Substitutions in a minibinder against a digenean UPF0506 protein

The target is a UPF0506 domain-containing protein from Digenea, and the sequence shown may be one domain of it. Its binding site lies almost entirely in loops, where aromatic and aliphatic side chains sit among charged ones.

Target sequence: MQFTQTTSIFTALLMLLVVSNTERCGQLGEKCSRFYKDQLPCCWPNKCQQVDEYTGKCVTCIKTDEFCVDSSECCSKSCHLYLCT

Starting 94-residue minibinder: NNNELSFEERKMFREIEELMEEVEELAEEVEEKNSSEEARMIVYMAQRLVELTTQIVKDLREQPEQLSEAKVKKVLRNAISDLKMALKMLREVL

Predicted complex (target, then binder):
């Protein structure tokens, strides 16, 4: 197998992703953030529920009247105007 | 009278618009001054956040009767919080 120059950038990016993925994800109840580089995502299938200005907490599903961007995040499976129903 | 946003809601919308502008300006400055992969990822996340927040503002303004004032404020507080953190992250890599 030969490596080409065109794959070196993708390989480097994949290695950064692999390194990030070999570090742990956030367990249930641990801190998380929805929008930060290097902030650990919650371990699948947990979701990050915003708790205060700078932090969220990993939950099994996001509770009614808490911020969401996708219906699958909500305990109700319904996200309406950015709040779980 | 029922069609007007409250003073607090108007203030929060203005704050969001100002923060979004500040995030875009700082992201542009970071792109010019720091070419690292870390900075590029932070700029990307900040720009996606501005796009999401723009849509949030649009949706809330177009459907003013869908949420109570308390719920609108909750959504806006989350948006303000996210924008402030994006600024903090951008400043750290500037």
């Amino acid at each position: 197998m030969q490596f080409t120059q065109t794959t070196s950038i993708f390989t480097a990016l994949l290695m950064l992703l692999v390194v990030s993925n070999t570090e742990r994800c956030g367990q249930l109840g641990e801190k998380c953030s929805r929008f930060y580089k290097d902030q650990l995502p919650c371990c699948w299938p947990n979701k990050c529920q915003q708790v205060d200005e700078y932090t969220g907490k990993c939950v099994t599903c996001i509770k009614t009247d808490e911020f969401c961007v996708d219906s699958s995040e909500c305990c109700s499976k319904s996200c309406h105007l950015y709040l779980c129903t | 009278n029922n069609n007007e946003l409250s003073f607090e809601e108007r203030k929060m919308f203005r704050e969001i618009e100002e923060l979004m502008e500040e995030v875009e300006e700082l992201a542009e400055e970071v792109e010019e001054k720091n070419s690292s992969e870390e900075a590029r990822m932070i700029v990307y996340m900040a720009q996606r956040l501005v796009e999401l927040t723009t849509q949030i503002v649009k949706d809330l303004r177009e459907q003013p009767e869908q949420l109570s004032e308390a719920k609108v404020k909750k959504v806006l507080r989350n948006a303000i919080s996210d924008l402030k953190m994006a600024l903090k992250m951008l400043r750290e890599v500037l």

The binder uses helices 2 and 3 and their connecting loop. These cover two hydrophobic groups of target residues, F35, Y36 and Y54 in one and F67, V69, L81, Y82 and L83 in the other, while lysines on helix 3 pair with the target's E53, D65 and E66. Nothing here has been assayed: all structures and effects on binding are a model's predictions. Each trial alters the best design so far, the incumbent, and is compared with it.

1. The first trial makes K71R in helix 3, where the lysine forms a salt bridge with target D65 and rests against L83. The substitution is predicted to be harmless, without benefit, and the starting design remains the incumbent. Arginine keeps both contacts, which suggests that either long, positive side chain serves here.

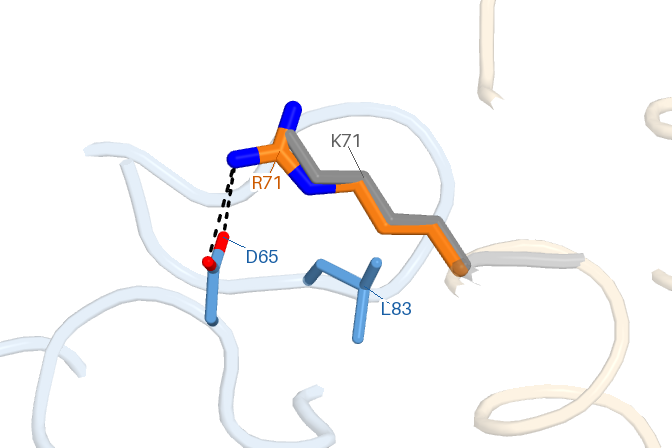
K71R beside target D65 and L83, with the old binder laid onto the new pose; old side chains are gray, new ones orange and target residues blue. Here and below, any dashes link polar atoms that lie close in one sampled model; only those that persist from model to model count as bonds in the text.

2. E38D+D59E exchanges two acids in helix 2: E38 grazes target K37, while D59 lies against target Y82 and hydrogen-bonds to it. The predicted effect is negative, and the pair is dropped. The model cannot place this variant reliably. Since charge is preserved, side-chain length presumably matters at one or both positions.

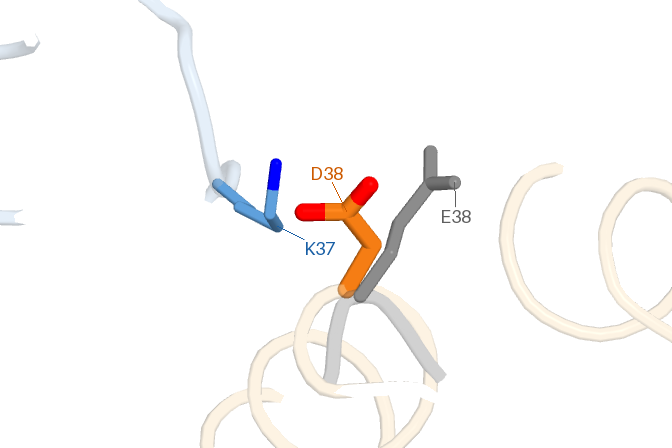
E38D near target K37, with the variant laid onto the earlier design's pose.

3. M45I replaces a helix 2 methionine that touches target F35 and Y36. The variant is more likely to bind, by the model, and becomes the incumbent. Isoleucine retains only the F35 contact, so added contact does not explain the gain; its more rigid side chain may cost less to fix in place.

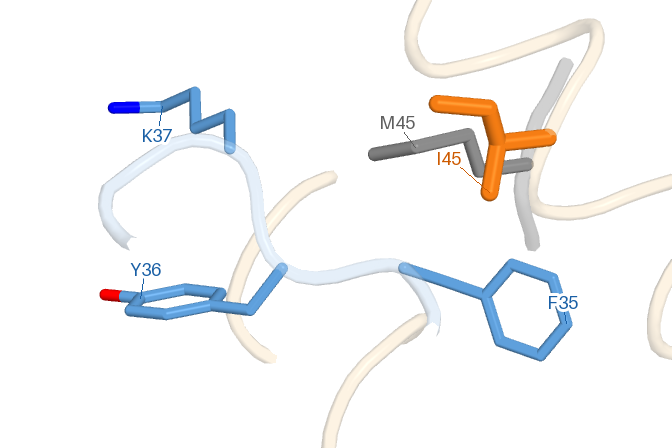
M45I with target F35, Y36 and K37.

4. E38P+I56Y+M89E alters both helices. E38 pairs with target K37, I56 contacts target F67 and Y82, and M89 meets target F35 and Y36. The combination is predicted to be very harmful and is discarded. No dependable complex emerges. A proline in a helix, a bulkier ring and a charge beside aromatic residues are all plausible causes, but cannot be separated.

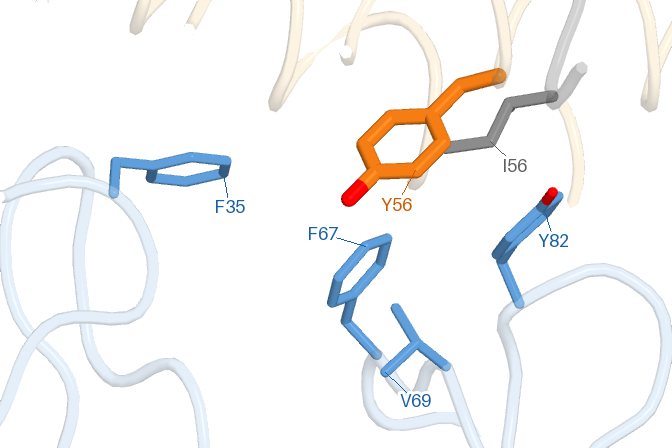
I56Y among target F35, F67, V69 and Y82.

5. A46S changes a helix 2 alanine that has no lasting contact with the target. By the model, this variant is less likely to bind, so alanine stays. Serine makes no lasting contact either, leaving the result unexplained by the interface. Its polarity or lower helix propensity may unsettle the binder's own fold.

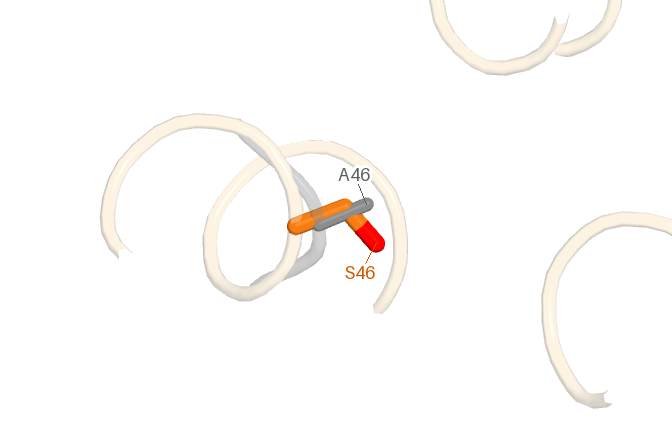
A46S, with no target residue near enough to draw.

6. In helix 3, K74N replaces a lysine that hydrogen-bonds to the backbone of target D65, forms a salt bridge with E66 and leans on L83. The predicted effect is strongly negative, and lysine is retained. Asparagine preserves only the backbone bond, apparently lacking the charge and reach needed for the other two contacts.

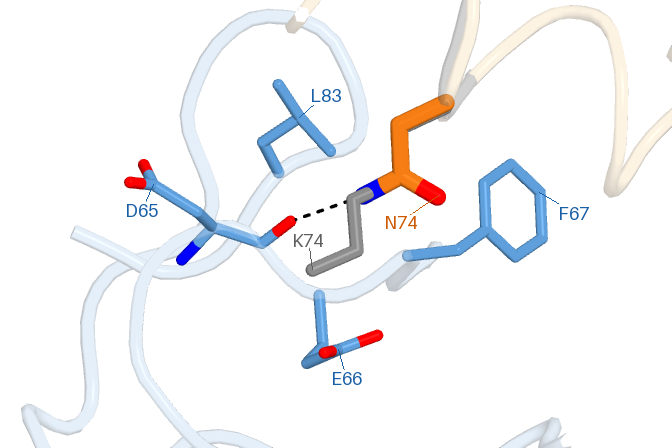
K74N with target D65, E66, F67 and L83, the old binder laid onto the new pose.

7. D82N neutralizes a helix 3 aspartate lying against target F35. This substitution is predicted to be helpful and is carried forward. Asparagine touches the same ring, and binder K74 gains packing against target E66. A neutral amide probably tolerates shielding from water beside phenylalanine better than a carboxylate of similar size.

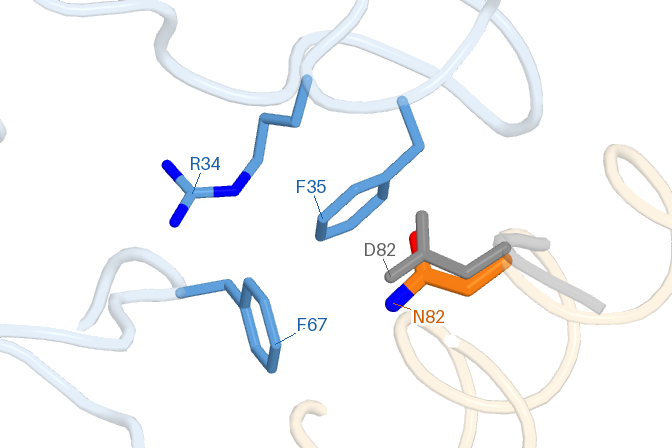
D82N with target R34, F35 and F67.

8. D59S+S81K changes two hydrogen-bonding residues: D59 in helix 2 bonds to target Y82, and S81 in helix 3 to the backbone of target E53. The variant is far less likely to bind, by the model, and is set aside. Its position on the target is uncertain. Serine may fall short of Y82, or lysine may crowd a close approach to E53.

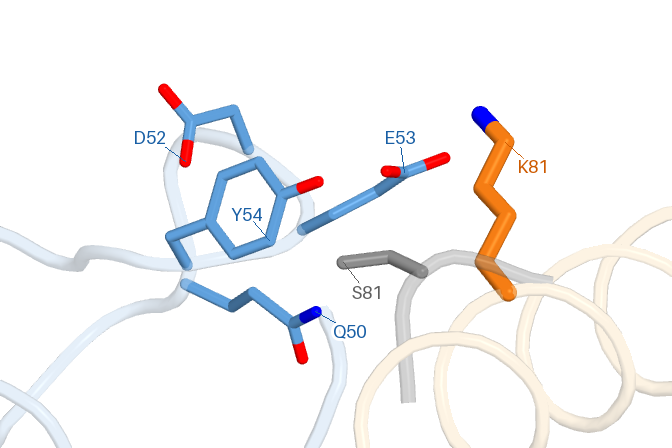
S81K with target Q50, D52, E53 and Y54.

9. I42V+K84R+K88M spans both helices. I42 touches target K37, K84 pairs with target E53 and rests on Y54, and K88 only brushes target Y36. The predicted effect is positive, and all three enter the incumbent. V42 and R84 keep their predecessors' contacts, while M88 settles against Y36. Binder E38 gains packing on target K37 but also nears the like-charged target D38. Methionine against the aromatic ring is a plausible contributor, though it is not isolated.

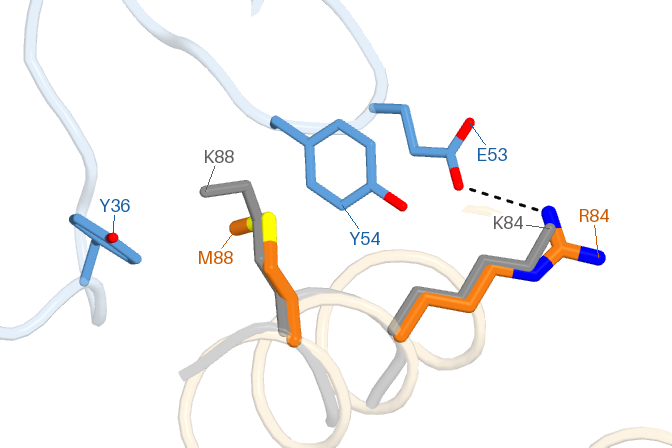
K84R and K88M with target Y36, E53 and Y54.

10. V42I+M88K reverses two of those substitutions, at residues touching target K37 and Y36 respectively. The reversal is predicted to be harmful, and the incumbent stands. I42 still meets K37, and K88 reaches target Y36 and Y54. Target K37 gains contact with binder M41 but loses binder M89 and its salt bridge with binder E92, which now lies against Y36. V42 and M88 thus appear useful as a pair, perhaps through the arrangement of their neighbors.

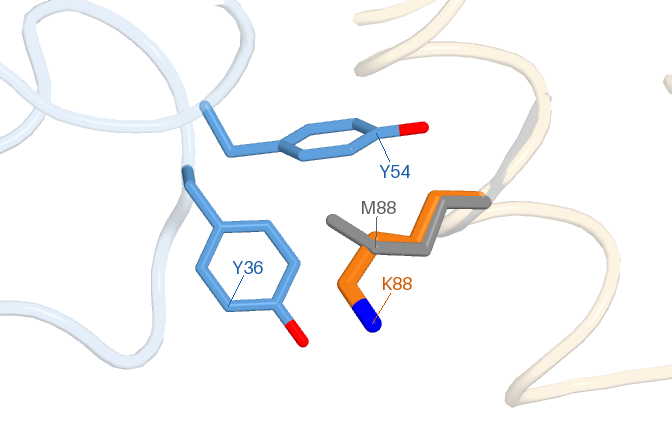
M88K with target Y36 and Y54, the old binder laid onto the new pose.

11. N78Q+M85L alters helix 3, where N78 contacts target F67 and M85 sits among target F35, Y36 and Y54. By the model, the variant is more likely to bind, and it becomes the incumbent. Q78 keeps F67 and extends to target Q50, on a strand, while L85 retains all three aromatic partners. Glutamine's reach, leucine's compact shape or both may be responsible.

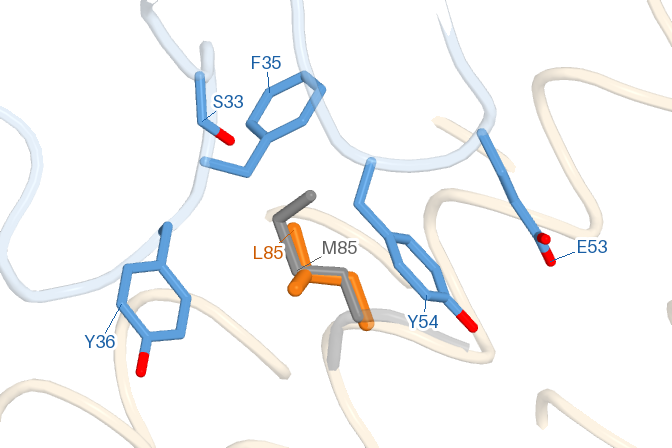
M85L with target S33, F35, Y36, E53 and Y54.

12. Q66D puts an acid in the binder's connecting loop, where glutamine touches target L81. The predicted effect is neutral, so glutamine remains. Aspartate also touches L81, suggesting that this contact depends little on length or charge.

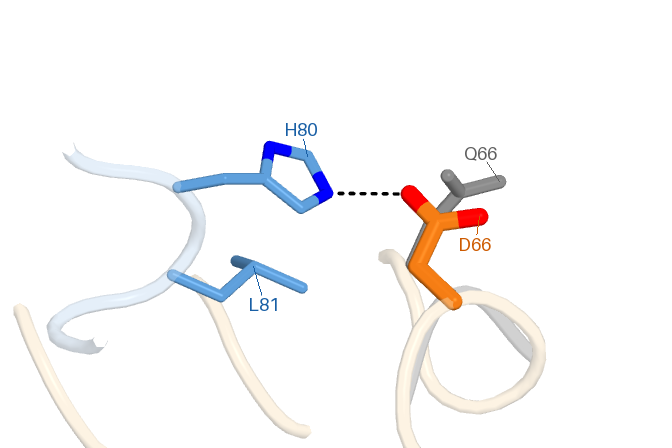
Q66D beside target H80 and L81.

13. M89F replaces a helix 3 methionine now lying against target Y36 and K37. It is predicted to be very harmful and is not kept. Phenylalanine merely skims target F35 and K37, binder L85 and M88 both lose Y36, and binder K74 loses target L83. The rigid ring probably cannot fit where flexible methionine does and disturbs the wider interface.

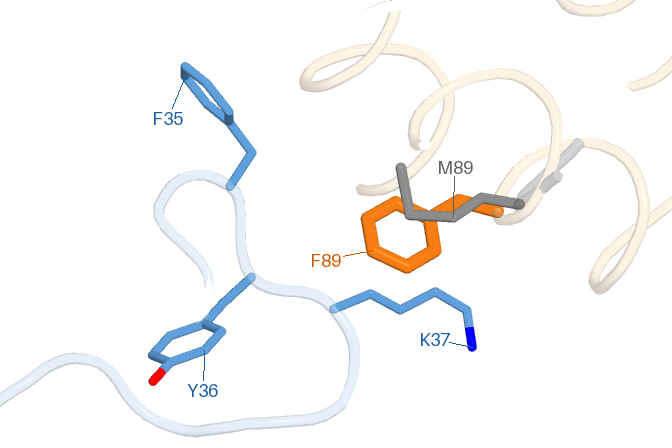
M89F with target F35, Y36 and K37.

14. L49I+Q66E+R84K changes a helix 2 contact with target F35, a loop contact with target L81 and the arginine that engages target E53 and Y54. The variant is about as likely to bind, by the model, and the incumbent is unchanged. I49 keeps F35, E66 keeps L81 and adds a hydrogen bond to target H80, and K84 keeps Y54 without the salt bridge. Each substitution may be tolerated, or gains and losses may cancel.

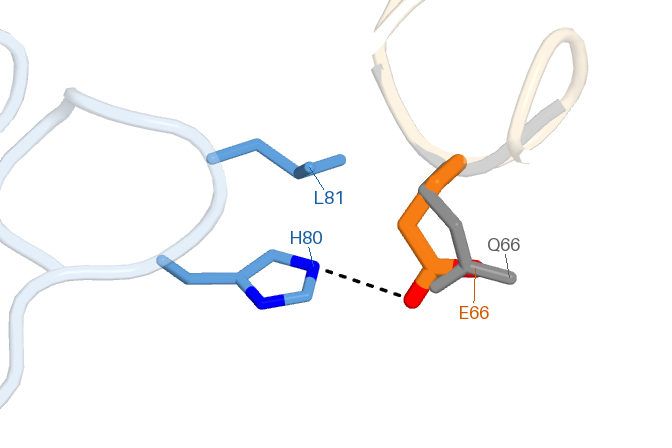
Q66E beside target H80 and L81.

15. Q63H changes another loop glutamine that rests on target L81. The substitution is predicted to be harmless but offers no advantage and is not adopted. Histidine maintains the contact, while binder Q66 trades L81 for a hydrogen bond to target H80. The loop seems to allow several comparable arrangements.

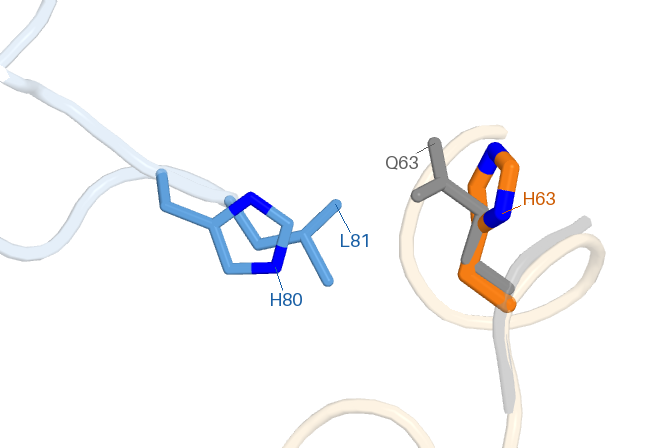
Q63H beside target H80 and L81.

16. Q66Y+L85N replaces a loop residue touching target L81 and the leucine among target F35, Y36 and Y54. The predicted effect is negative, and neither is kept. Y66 has no stable partner, and N85 retains only Y36. Binder S81 gains a bond to the backbone of target E53, but binder I45, K74 and R84 lose contacts. A polar amide probably suits the aromatic cluster poorly, although the tyrosine may also contribute.

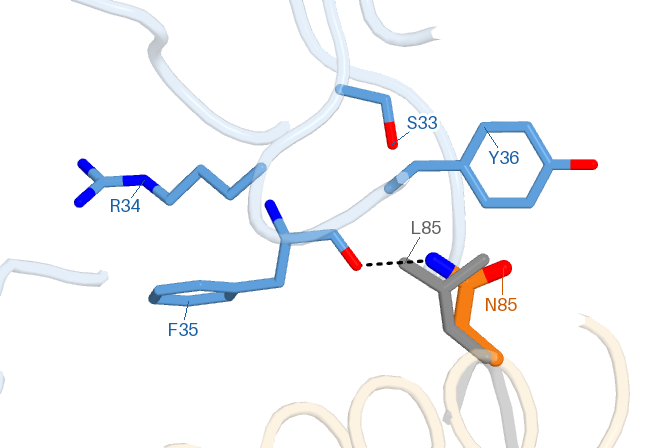
L85N with target S33, R34, F35 and Y36, the old binder laid onto the new pose.

17. Q66A+L67Y+L85F alters two loop residues on target L81, together with the same leucine in the aromatic cluster. By the model, this variant is far less likely to bind, and it is rejected. No reliable placement is available to show its contacts. The larger rings at positions 67 and 85 could each overfill a space suited to leucine.

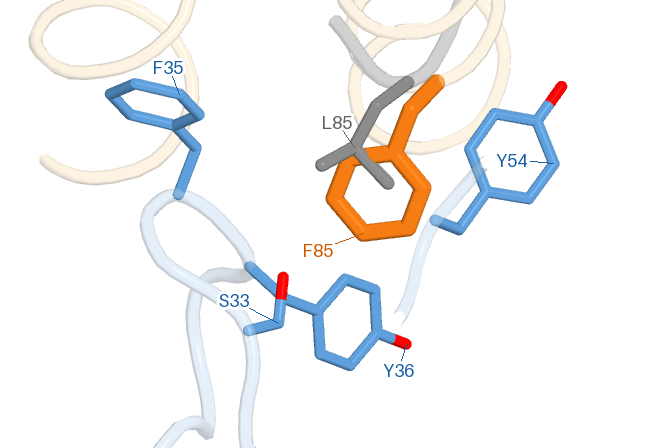
L85F with target S33, F35, Y36 and Y54, the variant laid onto the earlier design's pose.

18. D59G+R84P+L85F replaces the aspartate bonded to target Y82, the arginine on target E53 and Y54, and again the leucine in the aromatic cluster. The predicted effect is strongly negative, leaving the incumbent in place. G59 only grazes target L81, P84 has no steady partner, and F85 keeps just target Y36. Binder R77 takes up E53 and binder Q78 bonds to target Q50, but binder E38 and V42 lose target K37. Besides removing contacts, glycine and proline probably destabilize their helices.

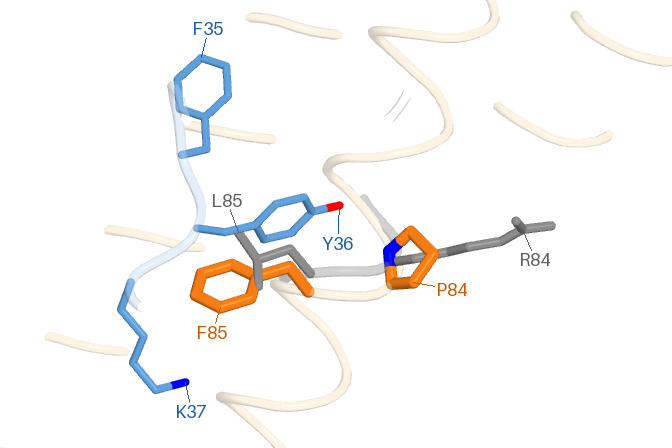
L85F and R84P with target F35, Y36 and K37, the old binder laid onto the new pose.

19. M41A+Q63M+N82R changes a helix 2 residue brushing target K37, a loop residue on target L81 and the helix 3 asparagine on target F35. Together they are predicted to be very harmful and are discarded. A41 loses contact, M63 keeps L81, and R82 reaches target F35 and F67. Binder R84 loses target Y54, while binder M88 and E92 lose target Y36. A bulky, charged arginine may displace helix 3, although its effect is not isolated.

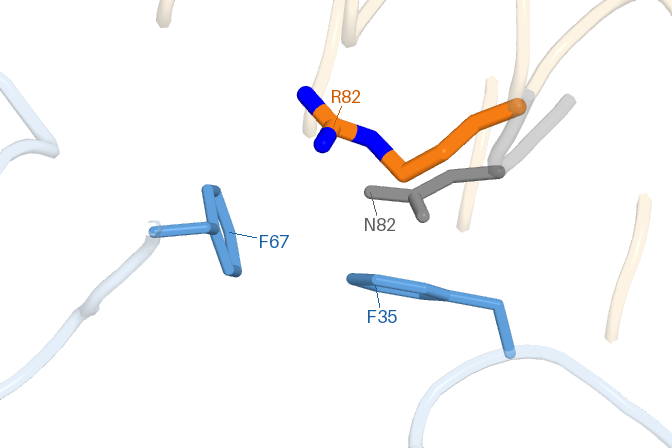
N82R with target F35 and F67.

The best design overall comes from trial 11 and carries I42V+M45I+N78Q+D82N+K84R+M85L+K88M. By the model, it is far more likely to bind than the starting design, and its interface is predicted with confidence.

Final sequence: NNNELSFEERKMFREIEELMEEVEELAEEVEEKNSSEEARMVVYIAQRLVELTTQIVKDLREQPEQLSEAKVKKVLRQAISNLRLALMMLREVL

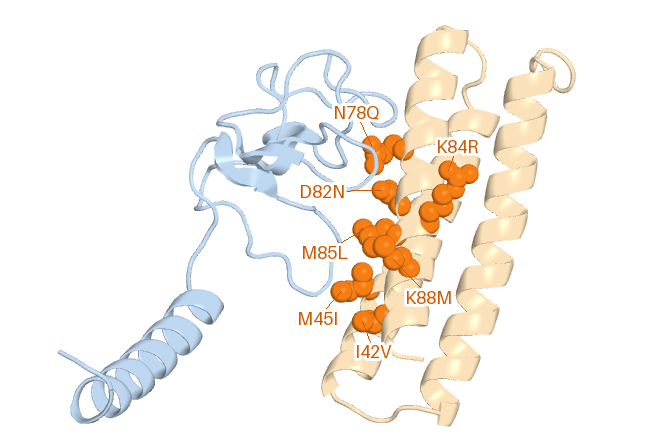
The final complex, with the target pale blue, the binder pale orange and side chains that differ from the start as orange spheres.

The predictions favor moderately sized, uncharged side chains around the target's F35, Y36, K37 and Y54. Single substitutions support isoleucine at binder position 45, asparagine at 82 and methionine at 89, whereas V42 with M88, and L85 with Q78, are supported as pairs. Binder L49, L52, I56, L67 and V75 supply further aliphatic cover, extending to target F67, V69 and L81 through L83.

Among polar contacts, the predictions favor a long, positive side chain at binder position 74 for target E66, and accept lysine or arginine at 71 for target D65. They also favor keeping binder D59 against target Y82, though that evidence comes from combined substitutions. Loop positions 63 and 66 tolerate other polar residues. The changes to avoid are shortening K74, placing a charge at 82, an aromatic ring at 89 or serine at 46, and, less certainly, polar or aromatic residues at 85 and proline or glycine within the helices.